Designing a minibinder for secretion regulating guanine nucleotide exchange factor

The target is secretion regulating guanine nucleotide exchange factor, from Amniota: MICVLQISLMLFVCFTETGEIFFCGQNKDGQLGLGHTEDVTNFTLCSSLCGCPVIQVACGWDFTVILVGNGQIFSCGSNSFGQLGIPDISGRCIIPAMIKDKVINIAAGLRHAVAVTAENGSVFQWGIGMASQAKRMCQEKNIPSFLRAKEPCKVPGLENVKVRSVASGSHHVVSLTEDGDLYVWGNNKHKQLLSKDSVVLEPQKIEAHYFEGEKIRRIWSGWTHLVVQQVGSIGS

The starting binder: MEKIRIFGDDVNNPYGTAILTSEENSLTVRFNLSKFSKEEREEKKKSLEIMLKAAKKFLSEKTGRDWKPKLEMDEDGIITIEIR

Modelled complex:
Amino acid sequence: MICVLQISLMLFVCFTETGEIFFCGQNKDGQLGLGHTEDVTNFTLCSSLCGCPVIQVACGWDFTVILVGNGQIFSCGSNSFGQLGIPDISGRCIIPAMIKDKVINIAAGLRHAVAVTAENGSVFQWGIGMASQAKRMCQEKNIPSFLRAKEPCKVPGLENVKVRSVASGSHHVVSLTEDGDLYVWGNNKHKQLLSKDSVVLEPQKIEAHYFEGEKIRRIWSGWTHLVVQQVGSIGS
Amino acid sequence: MEKIRIFGDDVNNPYGTAILTSEENSLTVRFNLSKFSKEEREEKKKSLEIMLKAAKKFLSEKTGRDWKPKLEMDEDGIITIEIR
Repeated sequence: MICVLQISLMLFVCFTETGEIFFCGQNKDGQLGLGHTEDVTNFTLCSSLCGCPVIQVACGWDFTVILVGNGQIFSCGSNSFGQLGIPDISGRCIIPAMIKDKVINIAAGLRHAVAVTAENGSVFQWGIGMASQAKRMCQEKNIPSFLRAKEPCKVPGLENVKVRSVASGSHHVVSLTEDGDLYVWGNNKHKQLLSKDSVVLEPQKIEAHYFEGEKIRRIWSGWTHLVVQQVGSIGS
Repeated sequence: MEKIRIFGDDVNNPYGTAILTSEENSLTVRFNLSKFSKEEREEKKKSLEIMLKAAKKFLSEKTGRDWKPKLEMDEDGIITIEIR
């Protein structure tokens, strides 16, 4: 019984109801989690995850993050930017991420990842890809520490909200709260974050007037844009 | 009626993730390679074709159904993949 096939530009993933996960595709950074760095042209079993039911996979540029049913996160691939969330291990194998709380949702950008925890709806981010871009856009000394973290770091400014889902572009993050509000941060070169600033260094709530006062039901993100589904008007 | 809003610039979207479950009949996904060189686009297209061939074989063996993936690339570098 096949449950899921997930495709991306770099790799394909298939996972089954029995907890098996198979990969094929590009692997020069170890992003297939198979213990080597050769590209794979046939679906190959990742035996280190057998018995762990996969819920979600997030693919960055050169790394993979995997969320399993008990709320654990595993990662593999490049760690040159700390995108695996561990300070000093090359990621040719599946490696547990260093988040102790149960995770319910994940996203990955070019060289960063984010996770949402179940208990408090807190957001953790790791990988320095966004910090590198922000340095080119503003003074390096003003870059918040969570953008420079190579281990999961709690994102500040969200203490009074409970996040339920996240989406990520190449250099930006969007979070959706249980109350249907959006908080965004990162690169805004394409006006995707609905902010006057060219870069948003800490979470910024999107003002309700952009959505005609309606709440947000779902979010998705492209590389440089944001897609939002609003709760519609009665009878519309 | 749900409202869908898009903010930002959809100029460069070199990756996407799409999910097909065993209870679904088909999947369509698009990749925007317009910022890649002509040579890089062909390289990515060949890599995707290899992976789609692997997916056809794997899914057909696991489900007993004859899956028929398709891949097309237009002159602007937009790749469309359909798996059914």

Nothing here is measured; all structures and binding outcomes are computed predictions.

Problem 1. True or false: D9K/M51R is predicted to bind less tightly than the starting design.

Solution. False; predicted binding is roughly equal. In the binder's helix, R51 keeps most of methionine's contacts and hydrogen-bonds to the target backbone at S8, L9 and M10. Loop residue K9 loses backbone pairing with target T224. Gains and losses may cancel, and the start remains the incumbent, the design to beat.

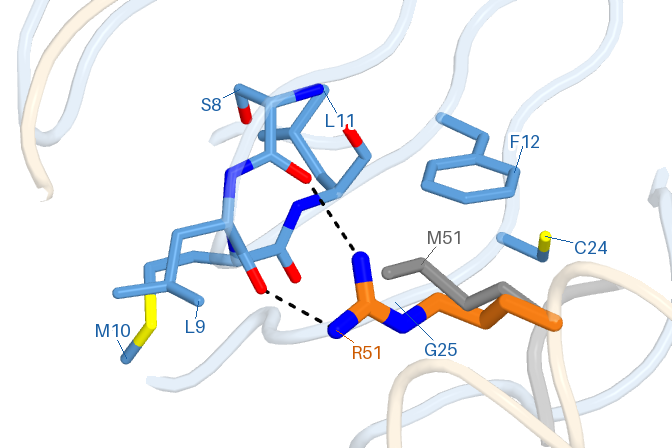
M51R, old side chain gray and new orange, with target S8–F12, C24 and G25 in blue. Only one of the repeated predictions is pictured each time, with dashes for its possible hydrogen bonds; a bond that most other predictions lack is treated as absent in the text.

Problem 2. Does M1G/P14T leave predicted binding better or worse?

Solution. Better. The binder's terminal methionine only grazes the target, whereas G1 pairs its backbone with target G232, perhaps helped by glycine's flexibility. Loop residue T14 gives up proline's contact with target W223. Neither replacement is isolated, and both carry forward.

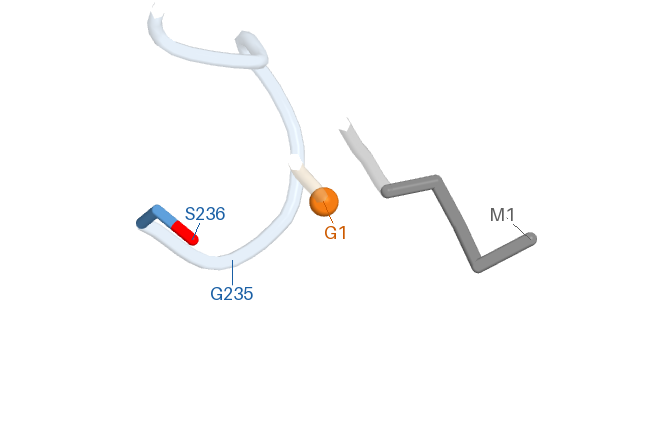
M1G with target G235 and S236.

Problem 3. In the model, does R5K/A18S tighten or loosen the complex?

Solution. Neither. On the binder's first strand, K5 preserves arginine's hydrogen bonds and forms a salt bridge with target E212, while binder K3 loses its own. S18 retains the second strand's backbone pairing with target I7. The incumbent stays.

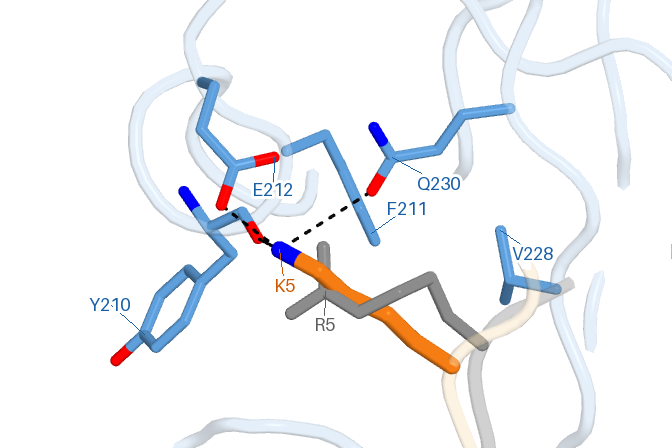
R5K with target Y210, E212, V228 and Q230.

Problem 4. Does D9K/K35D hurt or help predicted binding?

Solution. Neither. K9 still rests against target H190 but loses backbone pairing with target T224. Binder loop position 35 goes from brushing target H171 to no lasting contact. Both charges appear to matter little, and neither replacement is kept.

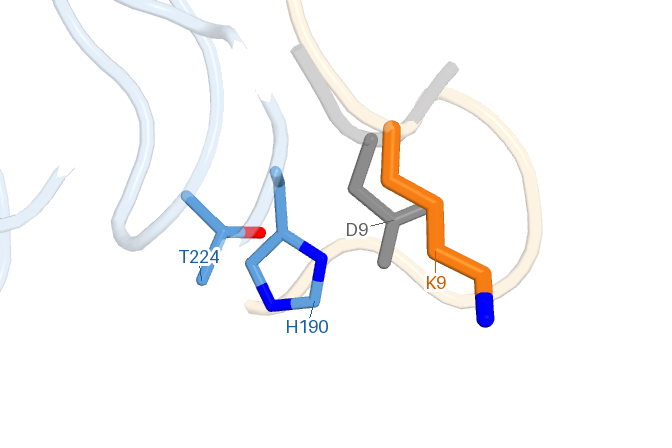
D9K with target H190 and T224.

Problem 5. Is predicted binding lower or higher after G16S/K62F?

Solution. Higher. On the binder's helix, K62 contacts only target C3, while F62 reaches target M1, I2, C3 and T16. An aromatic ring plausibly suits this largely nonpolar patch. Loop position 16 makes little contact either way, though it may contribute. Both join the incumbent.

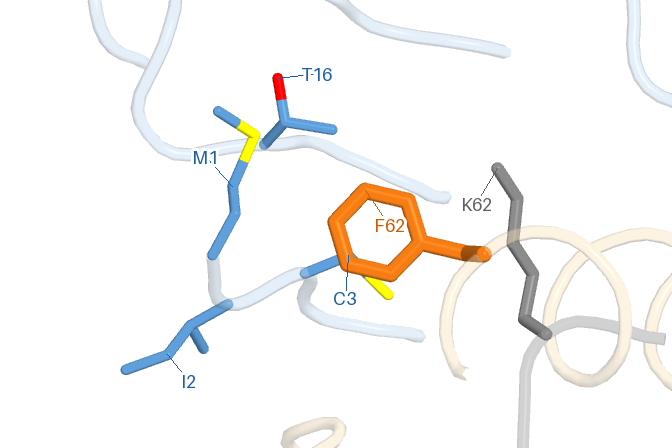
K62F with target M1, I2, C3 and T16.

Problem 6. What is the predicted consequence of A18I/F31W for binding?

Solution. Decline. I18 keeps alanine's contacts, and W31, on the third strand, adds target I7 and W223 to S8 and L9. However, binder I19 loses target Q6. The larger side chains may disturb the neighboring fit, and the pair is dropped.

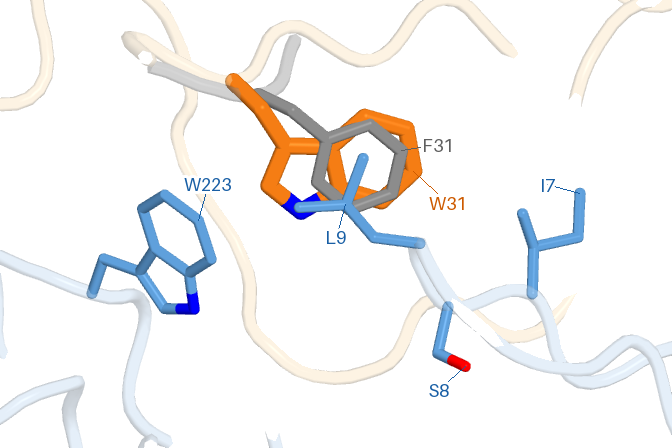
F31W with target I7, S8, L9 and W223, the old binder overlaid on the new pose.

Problem 7. True or false: L52F/F58H is expected to bind less tightly than the incumbent.

Solution. True, by a wide margin. In the helix, F52 largely loses leucine's contact with target F12. H58 hydrogen-bonds to target N42 but leaves target C14 and F22. Disturbed hydrophobic packing is a likely cause, though this round cannot apportion blame. Neither is kept.

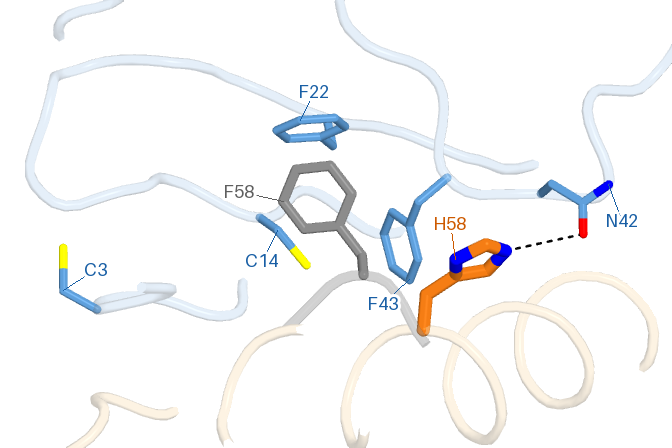
F58H with target C14, F22, N42 and F43.

Problem 8. Does Y15P/L59E leave modelled binding better or worse?

Solution. Worse. Loop residue P15 loses tyrosine's contacts with target C59, G60 and W223, while helix position 59 barely reaches the target before or after. Proline may constrain the loop awkwardly, or glutamate may sit poorly in nonpolar surroundings. The incumbent stands.

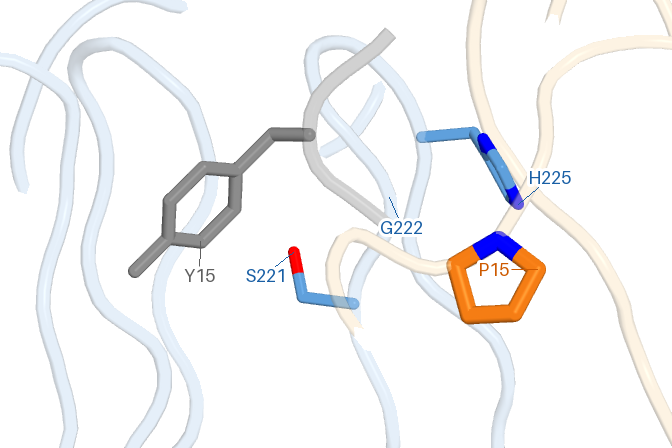
Y15P with target S221, G222 and H225, the old binder overlaid on the new pose.

Problem 9. Does D10E/L48N tighten or loosen the computed complex?

Solution. Neither. Loop residue E10 loses target H225. In the helix, N48 exchanges leucine's packing against target L9 and F12 for a hydrogen bond to the L9 backbone, which may compensate. Nothing carries forward.

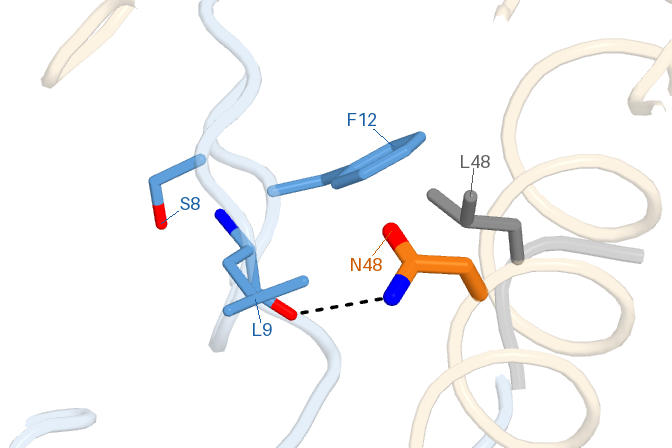
L48N with target S8, L9 and F12.

Problem 10. Is G8P/Y15N predicted to hurt or help binding?

Solution. It helps. Where glycine only skims the surface, P8 lies against target H190, Q192 and H225, and its ring may steady the loop following the first strand. N15 surrenders tyrosine's contacts, suggesting they are dispensable. This variant becomes the incumbent.

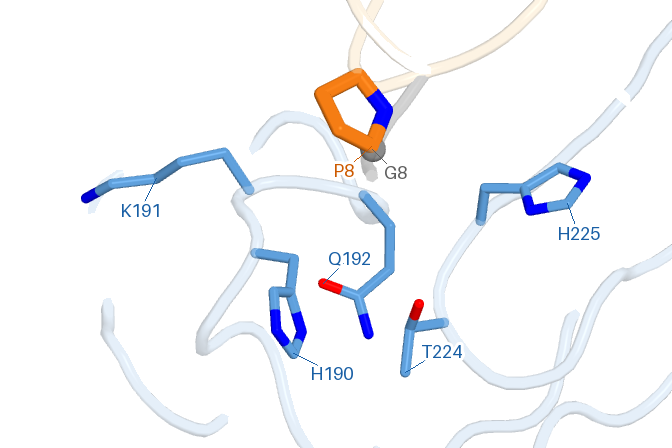
G8P with target H190, Q192 and H225.

Problem 11. Is computed binding lower or higher after K3L/A55V?

Solution. Much lower. Strand residue L3 retains backbone pairing with target Q230 but cannot form lysine's salt bridge to target E212. V55 meets target L5, F12 and F43 just as alanine does, so its extra bulk may crowd the helix. Both are discarded.

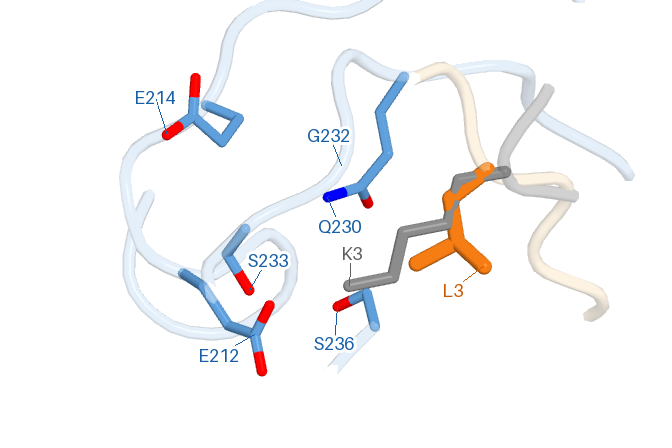
K3L with target E212, E214 and Q230.

Problem 12. Which word describes predicted binding after E2F/R5E?

Solution. Decline, and a large one. F2 loses glutamate's hydrogen bond to target Q229. E5 loses arginine's bonds to target Y210, V228 and Q230, and binder K3 also comes unpaired. Negative charge near target E212 may repel the strand. The incumbent remains.

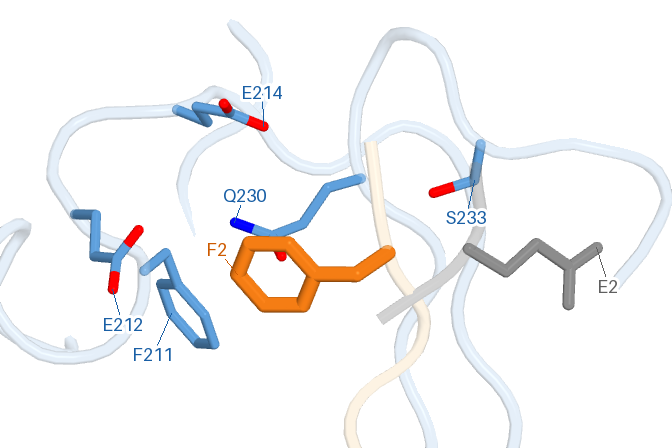
E2F with target E212, Q230 and S233, the old binder overlaid on the new pose.

Problem 13. True or false: A18G/V29S binds less tightly than the incumbent in the model.

Solution. True. G18 preserves backbone pairing with target I7, but S29, on the third strand, nearly loses valine's contact with that residue. A small polar side chain probably covers isoleucine poorly. The pair is set aside.

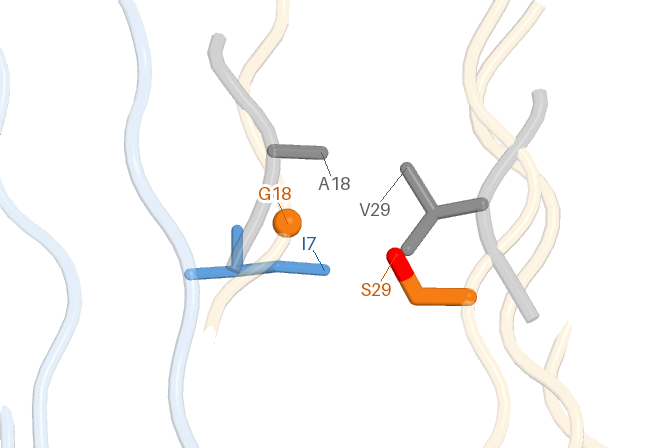
A18G/V29S with target I7.

Problem 14. Does E2Y/P8N leave expected binding better or worse?

Solution. Worse. Y2 touches target Q229 without glutamate's hydrogen bond. N8 keeps target H190 and Q192 but loses H225, as do binder I6 and V11. This fits a shaping role for proline, without proving it. Neither replacement stays.

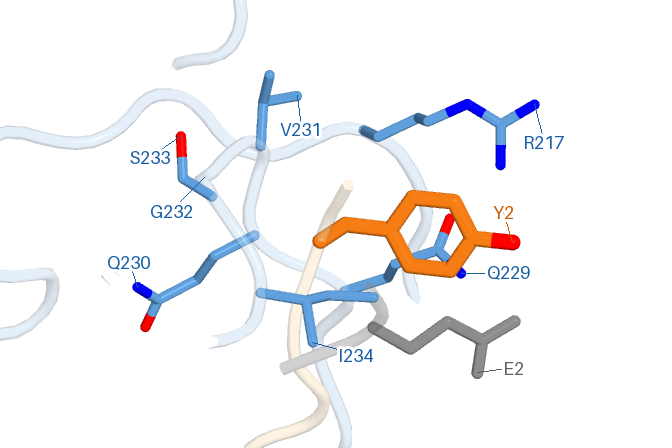
E2Y with target R217, Q229 and Q230.

Problem 15. Does S16N/A55I tighten or loosen the modelled complex?

Solution. It loosens it greatly. The hydrogen bond from binder position 16 moves from target S221 to S168. I55 keeps alanine's partners, yet binder S22 loses a hydrogen bond to target C3 and binder E23 leaves target I2. The same losses accompany A55V, suggesting that position 55 has little room. The incumbent holds.

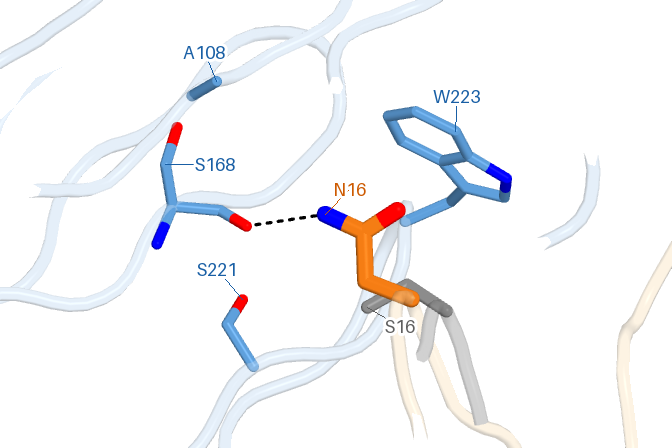
S16N with target S168, S221 and W223.

Problem 16. Does A18G/K44R hurt or help computed binding?

Solution. It helps. In the helix, the longer R44 adds target M10 to lysine's contact with target L9. G18 stays paired with target I7, which binder L27 and I81 now touch. Since round 13 shares A18G, the difference lies with K44R, the retained V29, or both. The pair carries forward.

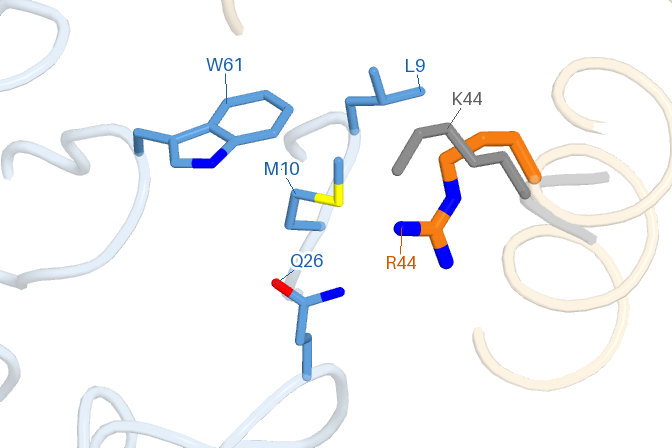
K44R with target L9, M10, Q26 and W61.

Problem 17. Is predicted binding lower or higher after F7A/F62G?

Solution. Lower. Strand residue A7 keeps backbone pairing with target L226 but no longer reaches target F211. G62 all but abandons the target's N-terminal patch. Lost hydrophobic cover at either site could explain this, and both phenylalanines stay.

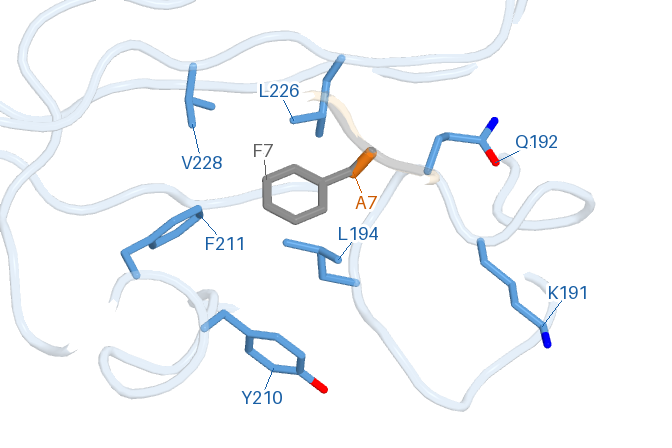
F7A with target L194, F211 and L226.

Problem 18. What effect is E2L/F58K predicted to have on binding?

Solution. None. L2 still touches target R217 and Q229, without the salt bridge or hydrogen bond. K58 loses target F22 but keeps C14 and F43, perhaps through its long hydrocarbon stem. This tolerance casts suspicion on L52F in round 7, although histidine may simply fit worse. The incumbent is unchanged.

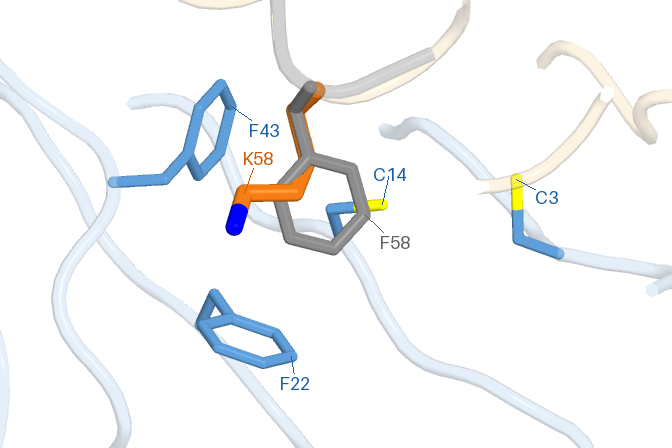
F58K with target C14, F22 and F43.

The best design carries M1G/G8P/P14T/Y15N/G16S/A18G/K44R/K62F and is predicted to bind far better than the start: GEKIRIFPDDVNNTNSTGILTSEENSLTVRFNLSKFSKEEREERKKSLEIMLKAAKKFLSEFTGRDWKPKLEMDEDGIITIEIR

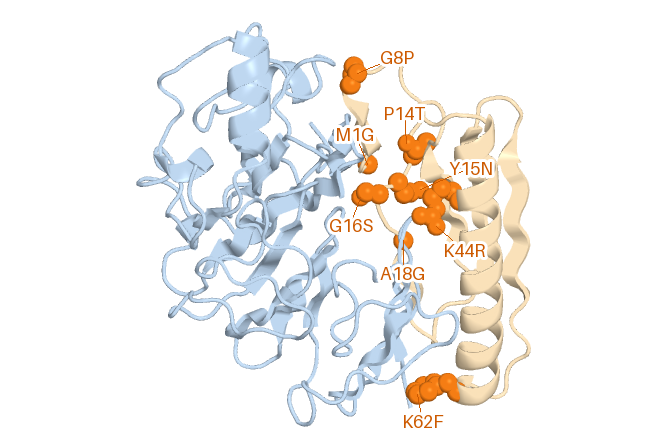
The final complex, with target pale blue, binder pale orange and changed side chains as orange spheres.

The predictions favor a binder that pairs its first strand with target L226–Q230 and its second with target C3–I7. The first strand appears to want positive side chains at 3 and 5 near target E212, a large hydrophobic one at 7, and proline following at 8. Around target I7, the favored arrangement is a small residue at binder 18 with nonpolar V29 and F31.

Along the binder's helix, the predictions favor arginine at 44, leucine at 52 against target F12, alanine at 55 and phenylalanine at 62. Binder positions 9, 10, 35 and 48 look more forgiving. Because replacements come in pairs, these preferences remain inferences. On that evidence, avoid negative charge at 5, branched bulk at 55, enlarging 18 and 31 together, and stripping the rings from 7 and 62.